Single-residue edits to a minibinder against a Pseudoxanthomonas lipocalin-like protein

The target is a lipocalin-like domain-containing protein from Pseudoxanthomas.

Target sequence: MPSSGSHHGAPLERRIGEFEVVTSYLVDVPNKCMRGVLMVYGPDGALLRTIPATGPSMSKSDMEERMRRTVESIEHIAPDGTPTYR

Starting binder sequence: MSEREKREKTIREILDRMAEIAGVYSEEVERLKEQITDNILLFMETGDEAYKREAHRLFQKFFKEVGINGFVNIDEIAAYAKQ

This is the structural model for those sequences.
């Protein structure tokens, strides 16, 4: 289990059926920034999808908020890792 | 400034921004930035995949030290620094 508690920058994890969704940061090299993404893992632990969740040039706090809202809005995850949002 | 120095600064800037976003400043983080940069440069200069693998290993330690869950593509950083 990743770090728990109120530590700033801790990943958000959500289990949806047999899938696990974890917030992460992807280095956006051309834009010299980081972007918040959702990593979707299948039941065997394989990474199925990396889904952009934030735009470039967002503040860290805005990225954290957007990632949280996106993860919390997931209703279902298809077998290929594609989420459906409410 | 030499091409190697330009590439070094580009790679270091990316790492500095990651640490800045995480808000973590420590001697260990600085050491990891230097080690990651050196291994990426050696990978670029030699093509030896062992340096890329080491950079990946060090990046995992770096992510742990700064307390973020991150993902990085070393080949993308190398390609960007080469231009």
């Amino acid at each position: 289990m990743p770090s728990s508690g109120s530590h700033h920058g801790a990943p958000l994890e959500r289990r949806i059926g047999e899938f696990e969704v974890v917030t992460s940061y992807l280095v956006d090299v051309p834009n010299k920034c980081m972007r918040g993404v959702l990593m979707v893992y299948g039941p065997d632990g394989a990474l199925l999808r990396t889904i952009p969740a934030t735009g470039p040039s967002m503040s860290k706090s805005d990225m954290e908020e957007r990632m949280r809202r996106t993860v919390e809005s997931i209703e279902h995850i298809a077998p290929d890792g594609t989420p459906t949002y409410r | 400034m030499s091409e190697r120095e330009k590439r070094e600064k580009t790679i270091r800037e990316i790492l500095d921004r990651m640490a800045e976003i995480a808000g973590v400043y420590s001697e260990e983080v600085e050491r990891l930035k230097e080690q990651i940069t050196d291994n990426i440069l050696l990978f670029m200069e030699t093509g030896d995949e062992a340096y890329k693998r080491e950079a990946h290993r060090l990046f995992q330690k770096f992510f742990k030290e700064v307390g973020i869950n991150g993902f990085v593509n070393i080949d993308e950083i190398a390609a960007y620094a080469k231009q």

All structures and outcomes described here are computed rather than measured, with each effect judged at the predicted interface.

1. The first mutant carries E76R in the binder's fourth helix, where the glutamate rests against target V29. Relative to the starting design, the edit is predicted to be harmless, though it brings no gain. The arginine only grazes target V29 and P30. Since reversing the charge matters so little, the glutamate's negative charge probably contributes little beside these nonpolar residues. The starting design is retained.

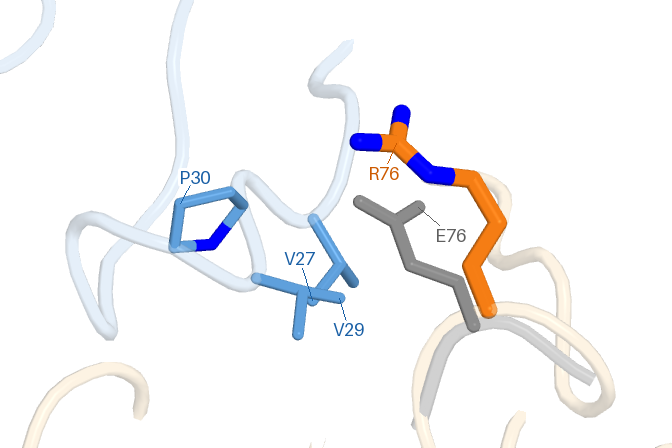
Close-up of E76R, with the old side chain in gray, the new one in orange and target V27, V29 and P30 in blue. These views use one predicted model apiece and draw its polar contacts as dashes; the discussion ignores those that don't recur across predictions.

2. In the binder's first helix, R17D replaces an arginine that lies against target K32. This edit is predicted to be harmful and is dropped. The mutant cannot be placed on the target with confidence, so its contacts are unknown. An acid might seem a natural partner for lysine, but aspartate is short and favors helices poorly, and it may be unable to reproduce the packing of arginine's long, flexible chain.

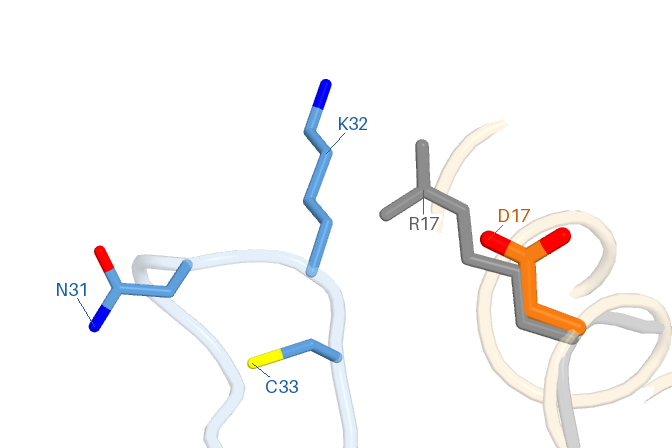
R17D, overlaid on the earlier design's pose, with target N31, K32 and C33.

3. N69G removes a side chain from the binder's strand. The asparagine touches target P11 and hydrogen-bonds to the backbone of target T23, while its own backbone bonds to target S24 and the backbone of Y25. The prediction is that the edit is harmful, and N69 stays. No reliable pose emerges for the mutant. Glycine presumably forfeits the side-chain interactions and loosens a segment that must stay extended to pair with the target's strand.

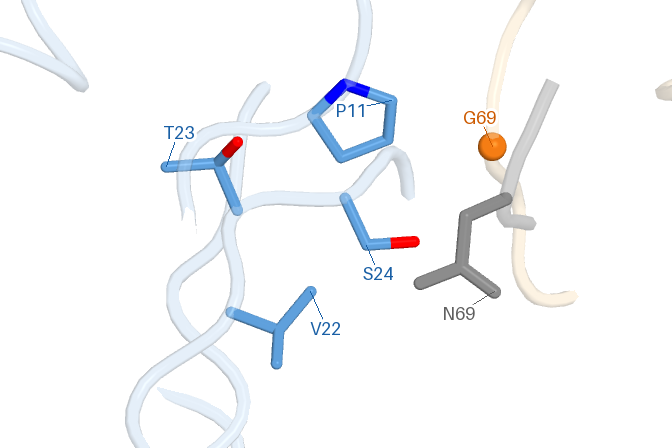
N69G beside target P11, V22, T23 and S24.

4. At the next strand position, G70Y puts a large aromatic residue in place of a glycine that only brushes target S24 and Y25. The substitution is predicted to be harmful and is not kept. The mutant's placement is uncertain, leaving no contacts to interpret. One possibility is that the two chains approach too closely here to admit a side chain.

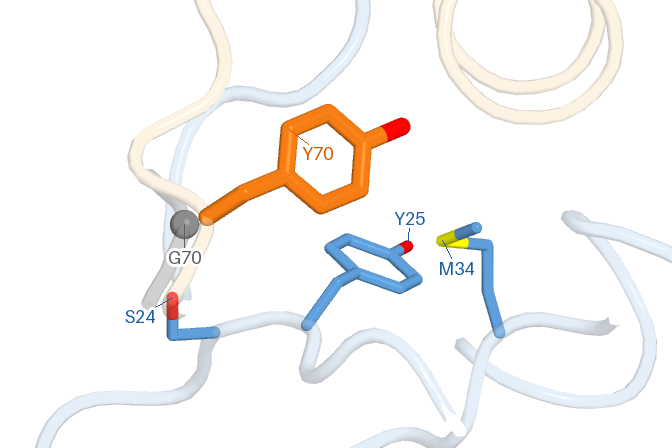
G70Y with target S24, Y25 and M34.

5. F71I alters a binder strand residue whose ring sits on target L26 and M39 and whose backbone hydrogen-bonds to those of target Y25 and V27. Predicted to be helpful, the edit is carried forward in the best design so far. Isoleucine preserves these interactions and also packs against target S24, while binder N69 now bonds to S24 through its side chain instead of its backbone. A β-branched residue favors strand geometry and may fit this nonpolar patch more neatly than the ring.

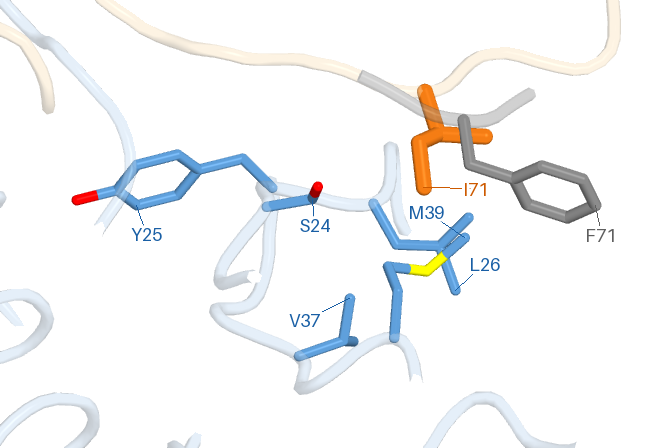
F71I among target S24, Y25, L26, V37 and M39.

6. On this new background, I77Y enlarges a residue of the binder's fourth helix that has only marginal contact with target V29. The effect is predicted to be harmful, so I77 remains. Tyrosine does pack against V29, and binder M18 gains contact with target M34. However, binder R17 leaves target K32, and the backbone of binder G67 loses a hydrogen bond to target K60. The ring may win its local contact by shifting the binder at a cost elsewhere.

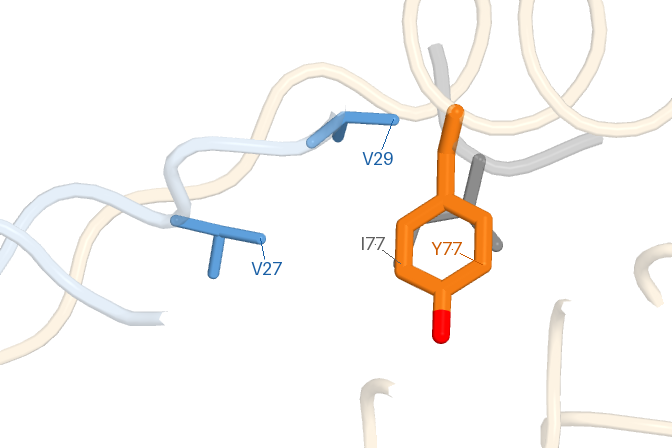
I77Y near target V27 and V29.

7. Further along the same helix, Y80F takes the hydroxyl from a ring that lies against target V29, P30 and K32. This edit is predicted to be helpful and joins F71I in the best design so far. Phenylalanine keeps the same partners, while binder M18 gains contact with target M34 and binder I21 loses contact with target C33. The ring seems to be the useful part, and a hydroxyl may be costly to shield from water beside valine, proline and the hydrocarbon stem of lysine.

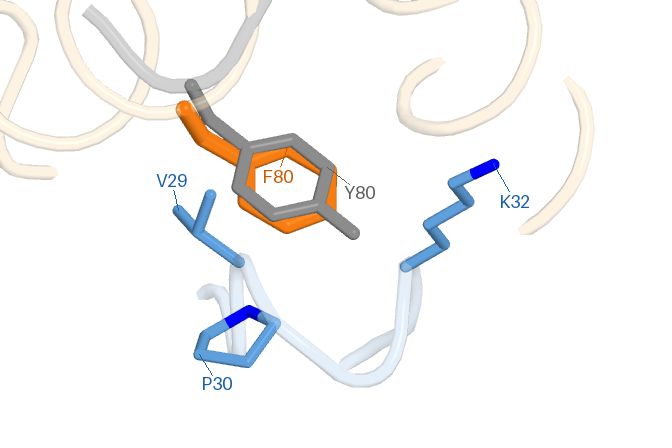
Y80F with target V29, P30 and K32.

8. A22Y introduces an aromatic side chain into the binder's first helix, where alanine lightly touches target M34 and K60. Compared with the best design so far, it is predicted to be harmful and is set aside. The tyrosine reaches target Y25 and K60, and binder N69 goes back to bonding target S24 through its backbone. These contacts do not clearly explain the result, although the added bulk may disturb the nearby strand pairing.

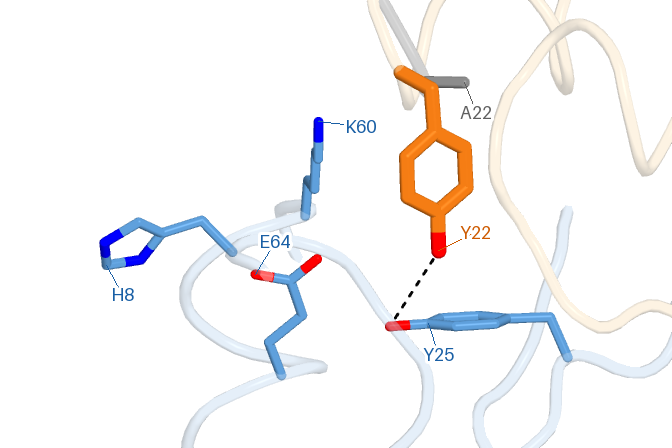
A22Y alongside target H8, Y25, K60 and E64.

9. R17F exchanges the first-helix arginine, which now contacts both K32 and C33 of the target, for phenylalanine. The edit is predicted to be very harmful, and arginine is retained. The mutant has no dependable modelled pose. Taken with R17D, this suggests that the position needs some combination of arginine's reach, flexibility and positive charge, which neither a short acid nor a rigid ring supplies.

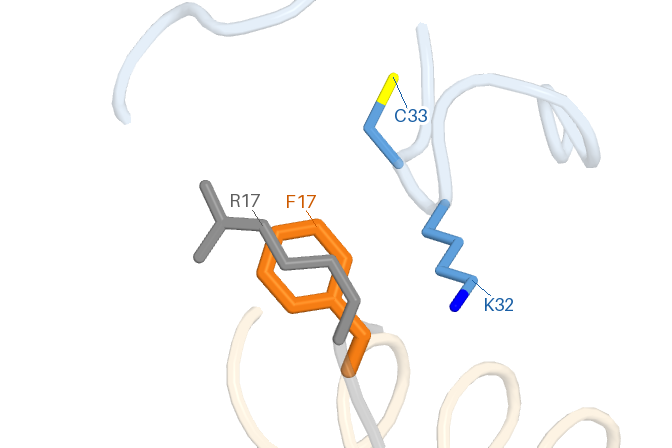
R17F next to target K32 and C33.

10. In the binder's third helix, V66L lengthens a residue that has no consistent contact with the target. The change is predicted to be helpful and is carried forward with F71I and Y80F. Leucine only skims target K60, which is hardly enough to explain the gain. It favors helices more than valine does, so it may steady this helix or improve the binder's internal packing just ahead of the strand.

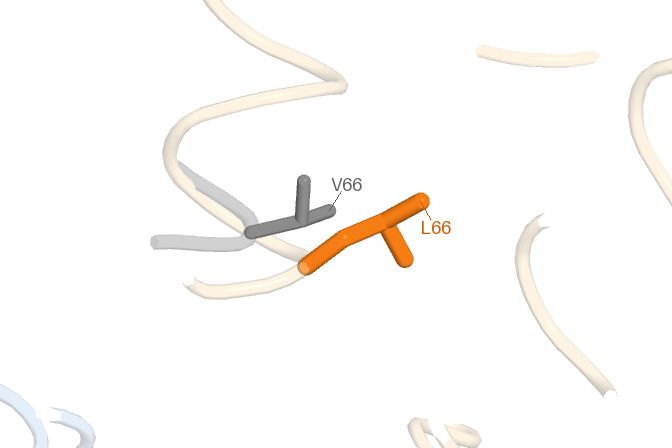
V66L, with no target residue near enough to be drawn.

11. I14W places tryptophan in the binder's first helix, where isoleucine rests on target K32. This mutant is discarded, as the edit is predicted to be strongly harmful. Tryptophan packs against target V29 and K32 and even hydrogen-bonds to the backbone of V29, but binder R17 loses its contact with K32. The large ring probably crowds the arrangement around that lysine, and its new interactions appear not to compensate.

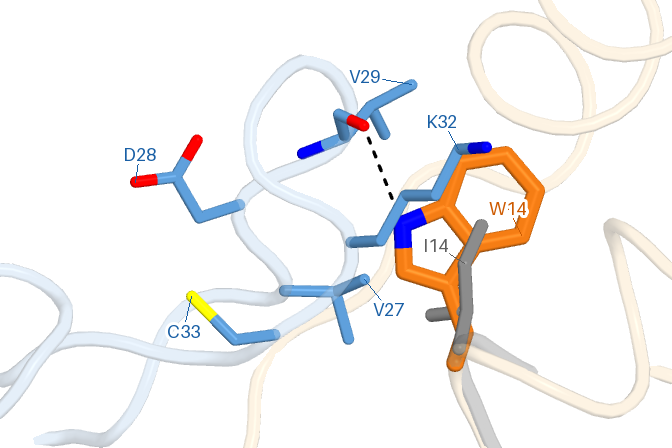
I14W with target V27, D28, V29, K32 and C33.

12. G70A adds a single methyl group to the binder's strand glycine, which at this stage just grazes target Y25. Small as it is, the edit is predicted to be very harmful, and glycine stays. Alanine packs against Y25, binder I21 regains target C33, and the backbone of binder N69 bonds to target S24, but binder I71 loses its packing on S24. With both alanine and tyrosine disfavored, the strand probably depends on the close approach or backbone geometry that glycine allows.

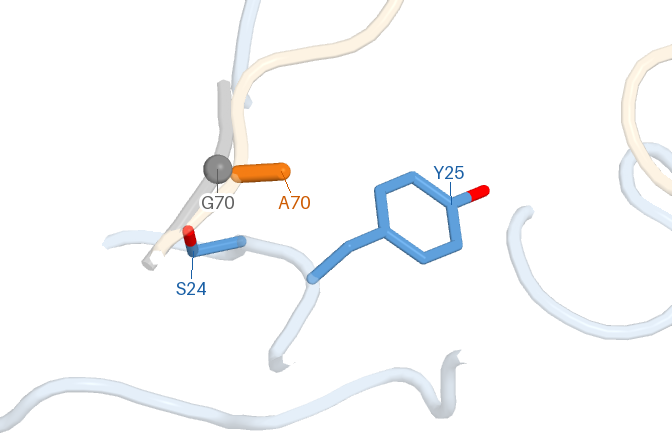
G70A beside target S24 and Y25.

13. E76Q converts the fourth-helix glutamate, still lying against target V29, to its neutral amide. The edit is predicted to be harmless, leaving the mutant about level with the best design so far, and it is not adopted. Glutamine keeps the contact with V29. Negative, positive and neutral residues all fare similarly here, which suggests that charge is unimportant at this position.

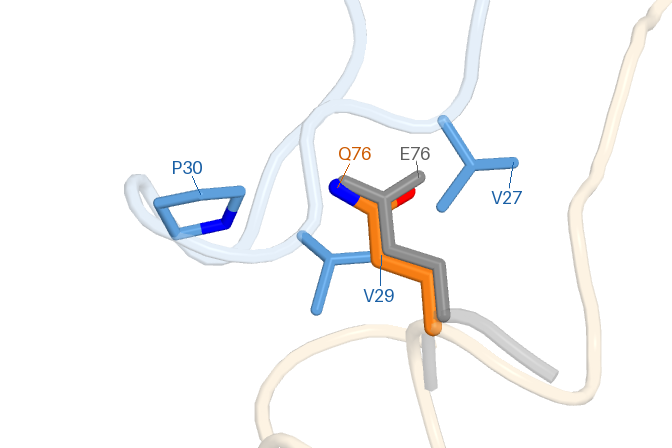
E76Q near target V27, V29 and P30.

14. In the binder's first helix, I21M replaces a branched side chain that contacts target M34 and K60. The predicted effect is harmless but offers no advantage, so I21 is kept. Methionine packs against target C33, M34 and M63, and its backbone hydrogen-bonds to that of target K60. Either nonpolar residue seems to suit this site, and the cost of ordering a more flexible chain may offset the added contacts.

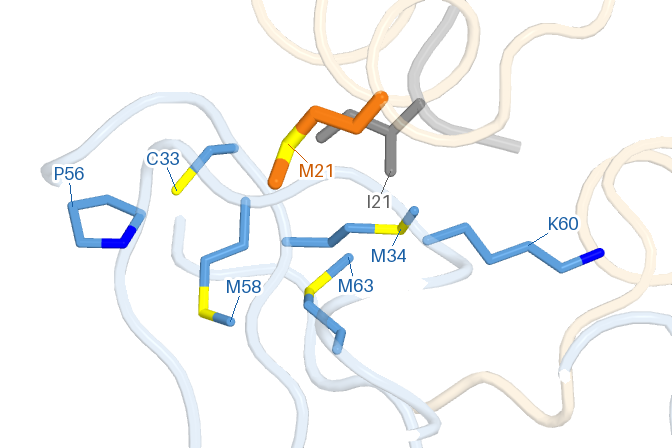
I21M among target C33, M34, P56, M58, K60 and M63.

15. I14E puts a negative charge at the first-helix position where isoleucine lies against target K32. It is predicted to be severely harmful and is not carried forward. The glutamate makes only faint contact with target V29 and K32, while binder E13 loses its salt bridge to K32 and binder R17 loses contact with target C33. Together with I14W, this points to a need for a medium-sized nonpolar residue that supports its neighbors, and a second acid beside E13 may also be repulsive.

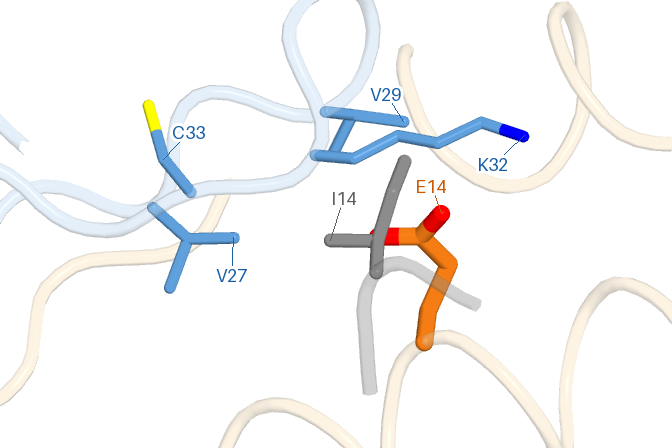
I14E with target V27, V29, K32 and C33.

16. M18G strips the side chain from a first-helix methionine that spans target V27 and M34. The loss is predicted to be highly harmful, and methionine is retained. Glycine scarcely reaches M34, although binder F63 now packs against that target residue. The edit probably leaves a gap in the nonpolar interface, and glycine may also weaken the helix.

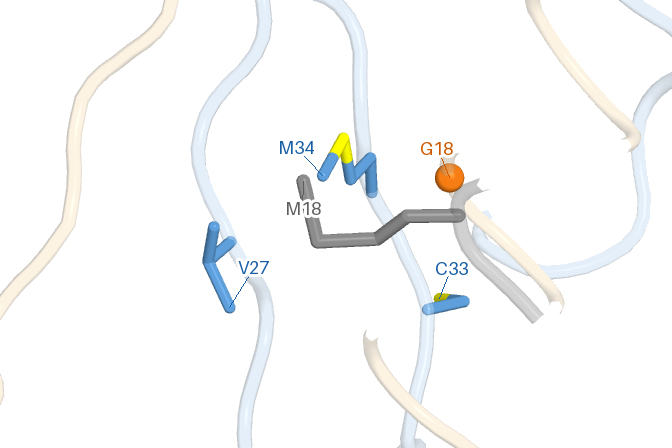
M18G beside target V27, C33 and M34.

The best design overall is the mutant that combines V66L, F71I and Y80F. It is predicted to be far better than the starting design, and its interface is modelled with confidence.

Final binder sequence: MSEREKREKTIREILDRMAEIAGVYSEEVERLKEQITDNILLFMETGDEAYKREAHRLFQKFFKELGINGIVNIDEIAAFAKQ

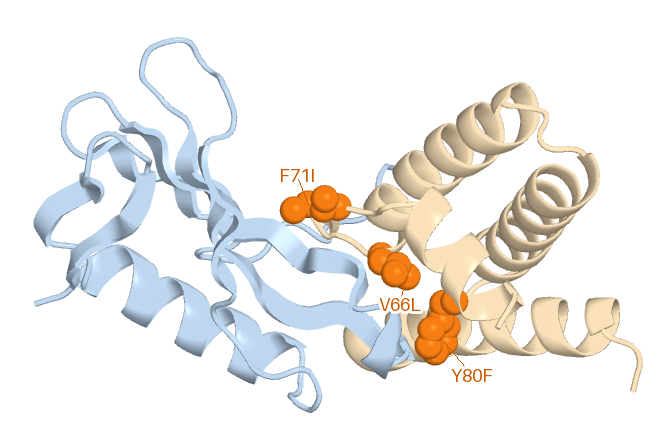
The whole final complex, with the target in pale blue, the binder in pale orange and the side chains of V66L, F71I and Y80F as orange spheres.

Against this target, the predictions favor a binder that pairs a short strand with target residues T23 to V27. That strand does best with asparagine at 69 for hydrogen bonding, glycine at 70, and isoleucine rather than phenylalanine at 71, against target S24, L26 and M39. The flanking binder residues I68 and V72 add nonpolar contacts, though neither is varied here.

In the binder's helices, the predictions favor moderately sized nonpolar side chains: isoleucine at 14 against target K32, methionine at 18 across target V27 and M34, and isoleucine or methionine at 21. Target K32 is also met by the salt bridge from binder E13, the long chain of binder R17 and the ring of binder F80, which covers target V29 and P30 and is preferred without a hydroxyl. Leucine is favored at binder position 66, perhaps indirectly, while position 76 tolerates either charge or none.

The edits to avoid, by these predictions, are adding a side chain at binder position 70, removing one at 18 or 69, placing an acid or an aromatic ring at 14 or 17, and introducing tyrosine at 22 or 77. Several of these create new contacts yet fare worse, so a local gain needs to be weighed against what it displaces elsewhere in the interface.